# Side-chain swaps in a nanobody against the sodium/potassium-transporting ATPase beta subunit

Target, sodium/potassium-transporting ATPase subunit beta from Clupeocephala: MFTCSAYNDSHQVQLNDDCPPDQYFIQEDSGEVRNNPKRSCQFNRTMLGDCSGLEDRFYGYSKAQPCILIKLNRVIGMLPGKDGQSPYVTCGAKKEDREKTGPLAYFPVNATFNLMYYPYYGKKAQVNYTQPLVAVKFLNASLNTDINMECKVTSNTLLAGSERDKFAGRVSFKLRIDGQEAQ

Starting nanobody, numbered sequentially along the chain: QVQLQESGGGLVQAGGSLRLSCTVSGRTSSDFVMGWFRQAAGKGREFVAAMDWDGGSTYHTDSVKGRFTISKDSAKNTMYLQMNSLKPEDTAVYYCAHAAGGNINVTSEMYLNWGQGTQVTVSS

The predicted pose of the binder on its target:
Amino acid sequence: MFTCSAYNDSHQVQLNDDCPPDQYFIQEDSGEVRNNPKRSCQFNRTMLGDCSGLEDRFYGYSKAQPCILIKLNRVIGMLPGKDGQSPYVTCGAKKEDREKTGPLAYFPVNATFNLMYYPYYGKKAQVNYTQPLVAVKFLNASLNTDINMECKVTSNTLLAGSERDKFAGRVSFKLRIDGQEAQ
Amino acid sequence: QVQLQESGGGLVQAGGSLRLSCTVSGRTSSDFVMGWFRQAAGKGREFVAAMDWDGGSTYHTDSVKGRFTISKDSAKNTMYLQMNSLKPEDTAVYYCAHAAGGNINVTSEMYLNWGQGTQVTVSS
């Protein structure tokens, strides 16, 4: 379950930086002094909008409008975009299941993993690292049926070769929302 | 390059009807979604309705459900928004929008191409 304590706005302001968006947060060691621990950028709970848990403590599940959280695998040193273009998420279904998925909403609204959260320096070096998330909310998905979903992360580094194919990674899953239709 | 042109806006009395059109030209993907958004003075852009062009699925926001109907004429590459039982709060600039892929999105940032907008004014 998503916990709110690490993503709490006051916690993030206390521990992490307000970083400029759309650029990497490069933290080089200098001379004989190491830059440890590395600093991290704020990812506040409010960035997740309707999926933040602030206005809807059930993250949409009580209204059959679930929020699904998407994250990138944490790879030390990964640079998932270039020229200031952050990777972004799209989710969908094959044509046969599209009526079942219904409309989707994304949070943050641009559905990006901002470049300011990268590179990741690792667990030991970045003790306060808060992983950026993208939420996808299903606003009117069909009940009581399996829906075969695929979410894709797209980045401009996909054009650079096979190792960068990891940034265009795809995750497939089955979504089933059980509900009751009254007679 | 997809290009969109709205038409059909105007002044109408409350309770009246209006039909907006959006002509789609240029190169489109095999799968796409068309949507209607509106922006009232001093407010952000609000989702109104959208459709999966070839799949036929539609979605309307709750405030217009039962009053507005999205439809299309594939031969004319034209999307429509039939607006019935209009209220003063429907007053806005209405935009049509295009997104690649067949899944309907209510988030305006997911739409790549936009028309220039058509004004709808509903008088009381």

All structures and binding effects described here were predicted by computation, and none was measured.

(1) The first design had leucine in place of both Asp31 (CDR1) and Asp52 (CDR2), and valine in place of Gly102 (CDR3). Asp31 had formed salt bridges with the target's helical Lys95 and Arg98, Gly102 had grazed that arginine, and Asp52 had no consistent partner. Predicted binding was weaker, so the starting nanobody remained the parent sequence. No reliable binding position emerged. Losing the salt bridges may have hurt, but the swaps were not separated.

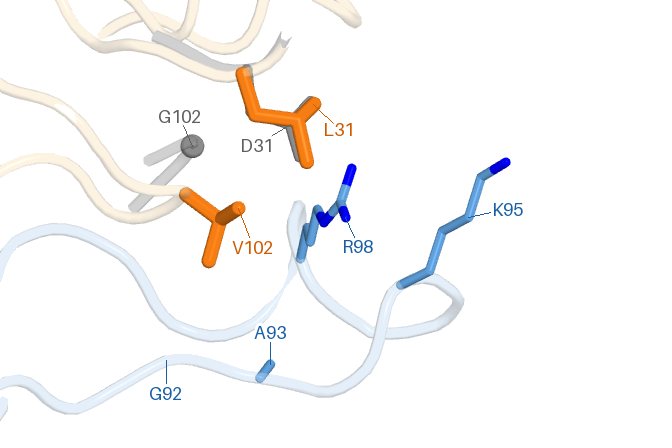
Leucine in place of Asp31 and valine in place of Gly102 near target Lys95 and Arg98, with old side chains gray, new ones orange and target residues blue. Throughout, dashed lines are the polar contacts of just the one model drawn; the description keeps to bonds found in a majority of the models.

(2) Tyrosine went in place of Asn105, a CDR3 residue that had lightly touched target strand residues Leu104 and Tyr106. The design came out far behind in the prediction. The nanobody could not be placed with confidence, possibly because the ring was too bulky beside the strand.

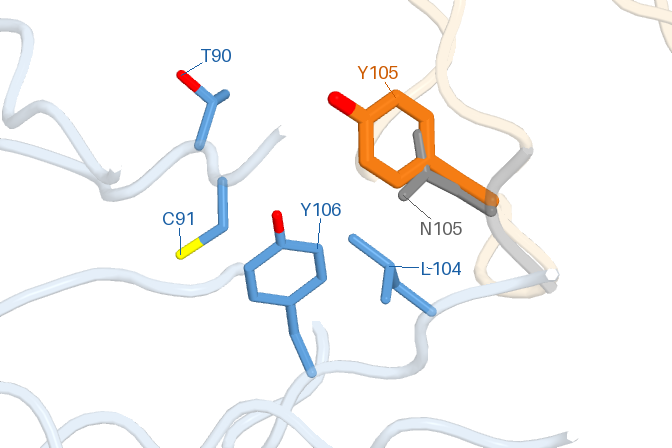
Tyrosine in place of Asn105, near target Leu104 and Tyr106.

(3) Glutamine was put in place of CDR3's Asn103, which had rested against target Gly92 and hydrogen-bonded to target Thr101 and the Ala93 backbone. Predicted binding was stronger, and this became the parent sequence. Gln103 lay against target Gly92 and Leu104 and bonded to the backbone of target Gly102, although binder Asp31 lost its bridge to Lys95. The extra methylene probably let the amide reach a more suitable partner.

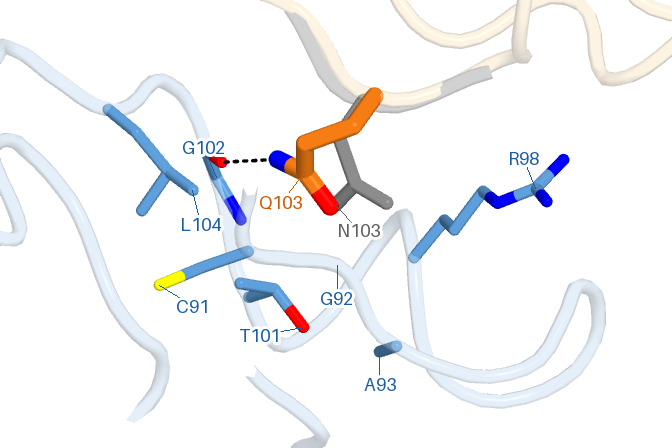
Glutamine in place of Asn103, among target Gly92, Gly102 and Leu104.

(4) This design carried serine in place of Asp54, a CDR2 residue in marginal contact with target Lys95. Predicted binding was essentially unchanged, and the swap was dropped. Ser54 found no lasting contact, suggesting that the charge contributed little in this parent.

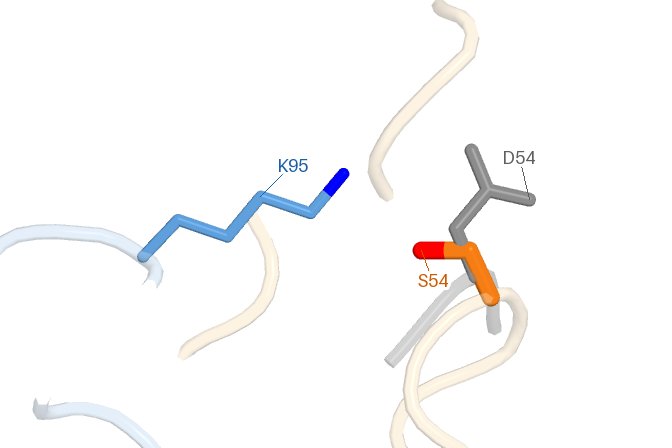
Serine in place of Asp54, near target Lys95.

(5) Aspartate was tried in place of the binder's Gly102, which had brushed target Arg98. Predicted binding was much weaker. The modelled complex was uncertain despite the complementary charge nearby, so the loop may have needed glycine's small size or backbone freedom.

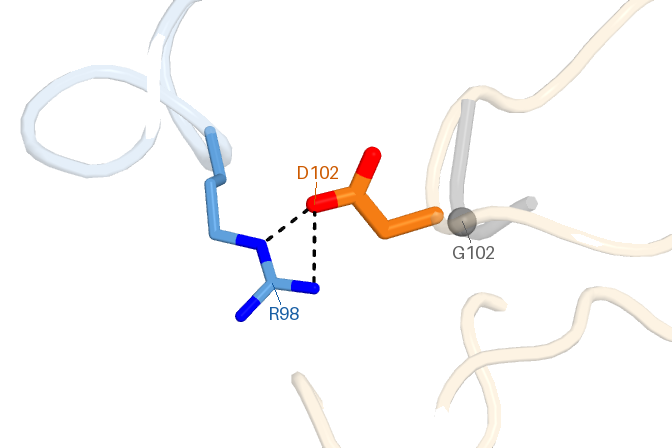
Aspartate in place of binder Gly102, near target Arg98.

(6) In CDR2, tryptophan went in place of Ser57, which had only just reached target Glu99. The prediction put the design about level with the parent sequence, which was retained. The ring covered target Arg98, Glu99, Gly102 and Pro103, and binder Gln103 gained a hydrogen bond to target Thr101. The contacts did not explain why this brought no benefit.

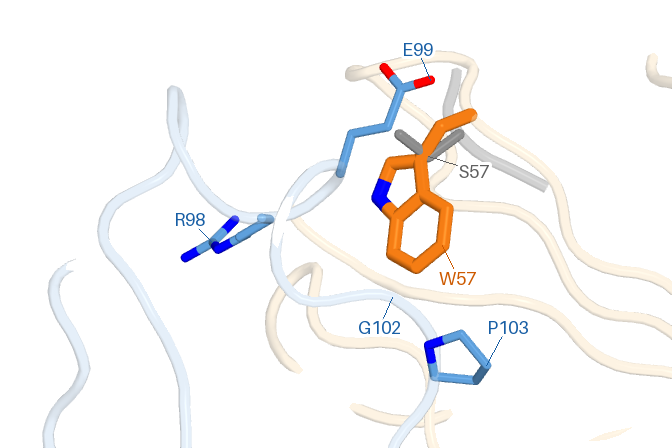
Tryptophan in place of Ser57, with target Arg98, Glu99, Gly102 and Pro103.

(7) Asparagine was put in place of Thr107 in CDR3, where threonine had bonded to the backbone of target Tyr106 and leaned on Val109. This design came out ahead in the prediction, and Asn107 joined Gln103 in the parent sequence. Asparagine kept the hydrogen bond and settled against target Ala105 and Tyr106, suggesting a closer fit along the strand.

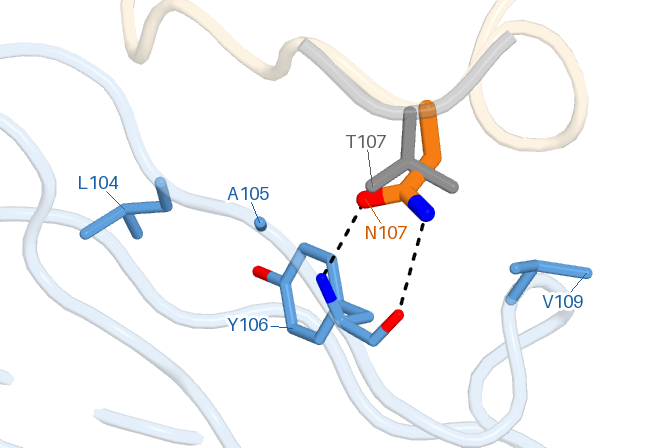
Asparagine in place of Thr107, beside target Ala105, Tyr106 and Val109.

(8) The next design had phenylalanine in place of CDR2's Tyr59, whose ring had lain against target Pro103. Predicted binding hardly moved, and tyrosine stayed. Phenylalanine made the same contact, so the hydroxyl appeared dispensable.

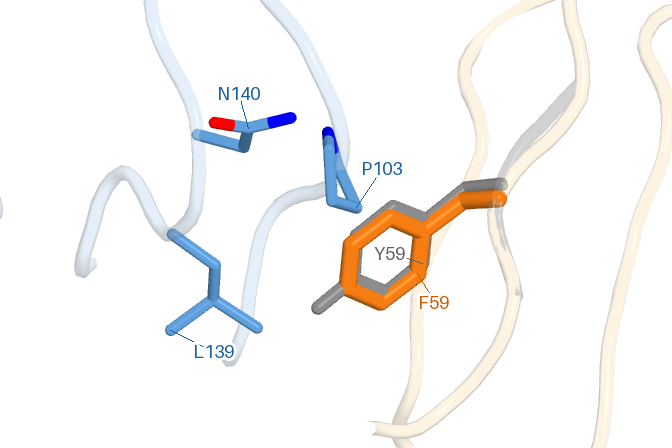
Phenylalanine in place of Tyr59, beside target Pro103.

(9) Three CDR3 swaps came together: proline in place of Gly102, glutamate in place of Asn105 and phenylalanine in place of Met110. On the target, the glycine had skimmed Arg98, the asparagine had skimmed Leu104 and Tyr106, and the methionine had pressed against Tyr106. The design fell far behind in the prediction. Pro102 met target Arg98, Glu105 and Phe110 met Tyr106, and Phe110 also reached Ala111. Binder Gln103 and Asn107 gained hydrogen bonds but lost packing against target Gly92 and Ala105, respectively. The loop may have been distorted, though no single swap could be blamed.

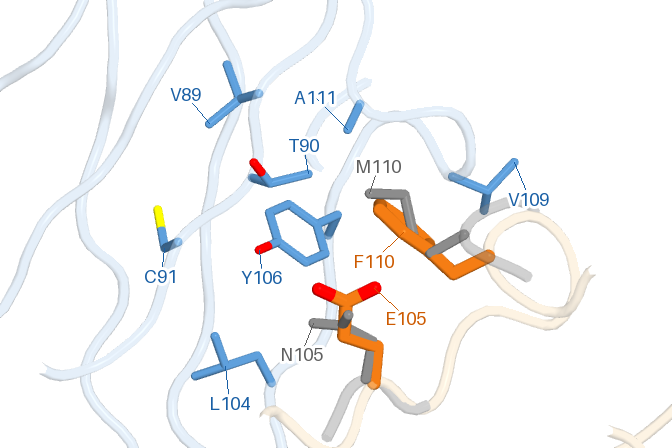
Phenylalanine in place of Met110 and glutamate in place of Asn105, near target Tyr106 and Ala111.

(10) This design combined histidine in place of Asp52, methionine in place of Tyr59 and aspartate in place of Gly102. Asp52 and Gly102 had made glancing contact with target Arg98, while Tyr59 had rested on target Pro103. Predicted binding was far weaker. His52 and Asp102 both lay against Arg98, whose salt bridge passed from binder Asp31 to Asp54. Met59 still met Pro103, and binder Gln103 and Asn107 gained hydrogen bonds. Asp102 was a plausible cause, given its effect alone in design 5.

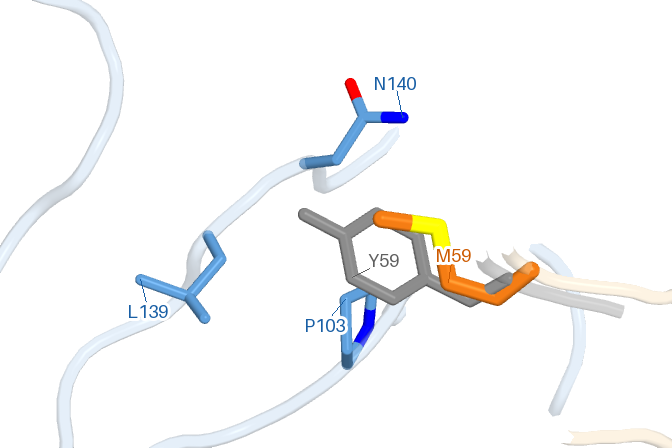
Methionine in place of Tyr59, near target Pro103, Leu139 and Asn140.

(11) Asparagine went in place of Gln103, which in the current parent had touched target Gly92 and Leu104 and bonded to the backbones of target Ala93 and Gly102. The prediction placed this design behind. Asn103 kept Gly92 and Ala93 and engaged target Arg98, but lost Gly102 and Leu104. As in design 3, glutamine's reach seemed to matter.

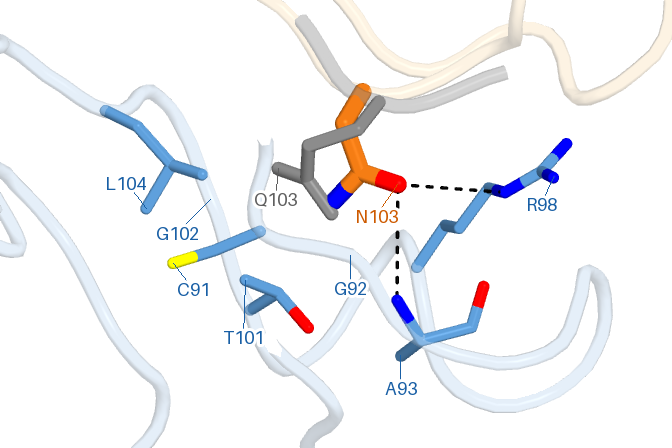
Asparagine in place of Gln103, among target Gly92, Ala93, Arg98 and Leu104.

(12) Leucine was tried in place of Asn107, which had fitted against target Ala105 and Tyr106 and bonded to the latter's backbone. Predicted binding weakened sharply, and no dependable arrangement of the complex was found. Leucine is similar in size but cannot form side-chain hydrogen bonds as threonine and asparagine can, which probably accounted for the loss.

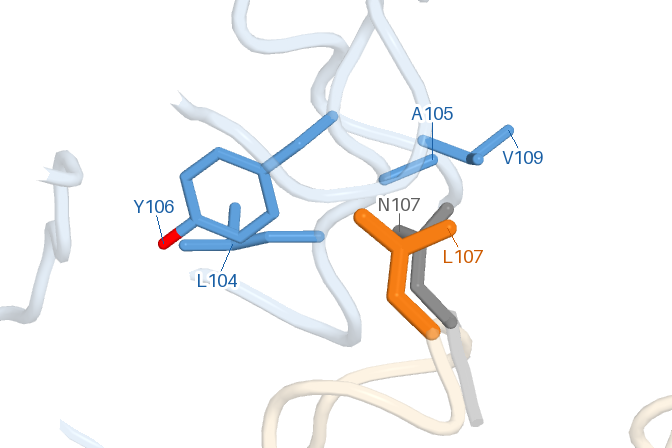
Leucine in place of Asn107, near target Ala105 and Tyr106.

(13) This design had leucine in place of Gly55 (CDR2), proline in place of Ala100 and leucine in place of Met110 (both CDR3). Only Met110 had held a steady contact, with target Tyr106. Predicted binding was stronger, and all three swaps entered the parent sequence. Leu55 lay against target Lys95 and Arg98, Leu110 kept the Tyr106 contact, and Pro100 had no regular partner. Binder Asp31 regained its bridge to Lys95, while Ser57 and Asn107 bonded to target Glu99 and the Val109 backbone, respectively. Leu55 may have covered the nonpolar stems of the basic side chains, and proline may have stiffened CDR3, but no swap was tested alone.

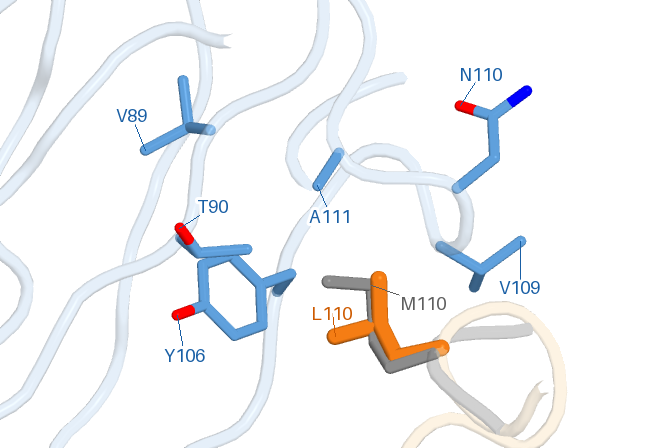
Leucine in place of Met110, near target Tyr106, Val109 and Ala111.

(14) Glutamate was put in place of Asp31, the salt-bridge partner of target Lys95 and Arg98. Predicted binding stayed about the same, and aspartate was kept. Glu31 bridged only Arg98, suggesting that this position's link to Lys95 was not essential.

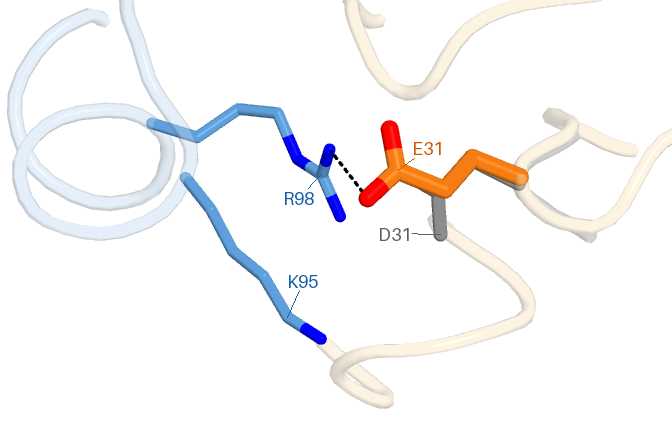
Glutamate in place of Asp31, near target Lys95 and Arg98.

(15) Serine went in place of Gln103, which had bonded to the backbone of target Gly102 and touched Leu104. The design came out far behind in the prediction. Ser103 still touched Leu104 but bonded to target Thr101 instead. Binder Asp31 lost its bridge to Lys95 and Ser57 its bond to Glu99, although Leu110 reached target Ala111. Like asparagine, serine was probably too short to reach the Gly102 backbone.

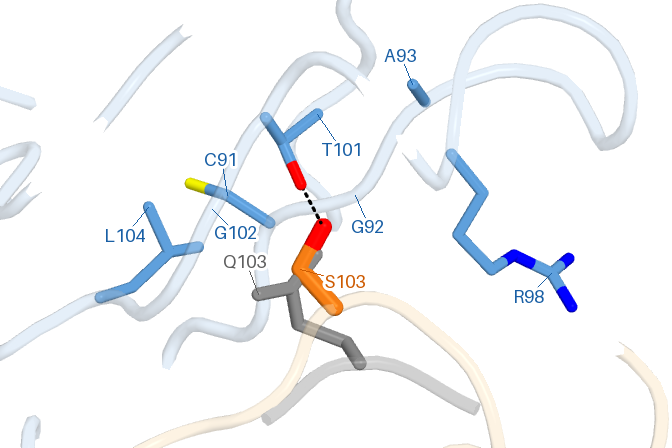
Serine in place of Gln103, among target Thr101, Gly102 and Leu104.

Design 13 was the best overall, with far stronger predicted binding than the starting nanobody. It carried Leu55, Pro100, Gln103, Asn107 and Leu110: QVQLQESGGGLVQAGGSLRLSCTVSGRTSSDFVMGWFRQAAGKGREFVAAMDWDLGSTYHTDSVKGRFTISKDSAKNTMYLQMNSLKPEDTAVYYCAHAPGGQINVNSELYLNWGQGTQVTVSS

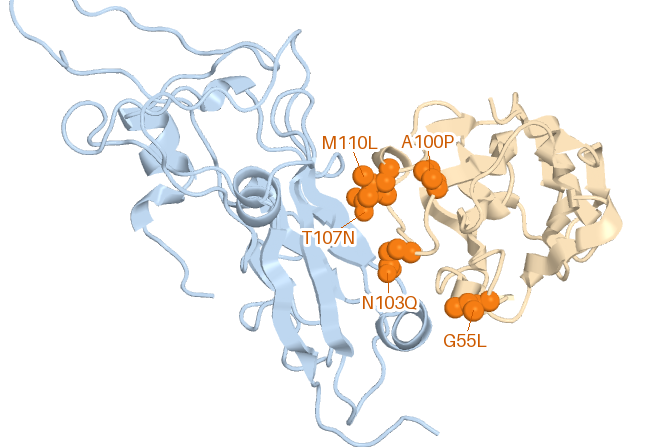
The final complex, with the target pale blue, the binder pale orange and side chains that differ from the start as orange spheres.

The predictions favored a CDR3 running along the target's Leu104–Tyr106 strand, with binder Ile104 and Val106 bonded backbone to backbone with target Leu104. Around that core, they favored a long amide at binder position 103 and a short amide at 107, both bonding to target backbone. Binder Asn105 and Leu110 lay against target Tyr106, and binder Glu109 against target Val109 and Asn110. At the target's helix, Lys95 and Arg98 were met by acidic Asp31, Asp52 and Asp54 and by nonpolar Leu55, which was favored only as a set with Pro100 and Leu110. Either acid served at position 31, and either tyrosine or phenylalanine at 59 against target Pro103, while positions 54 and 57 tolerated the swaps tried. The predictions disfavored shortening residue 103, tyrosine at 105, leucine at 107 and every design that replaced the binder's Gly102.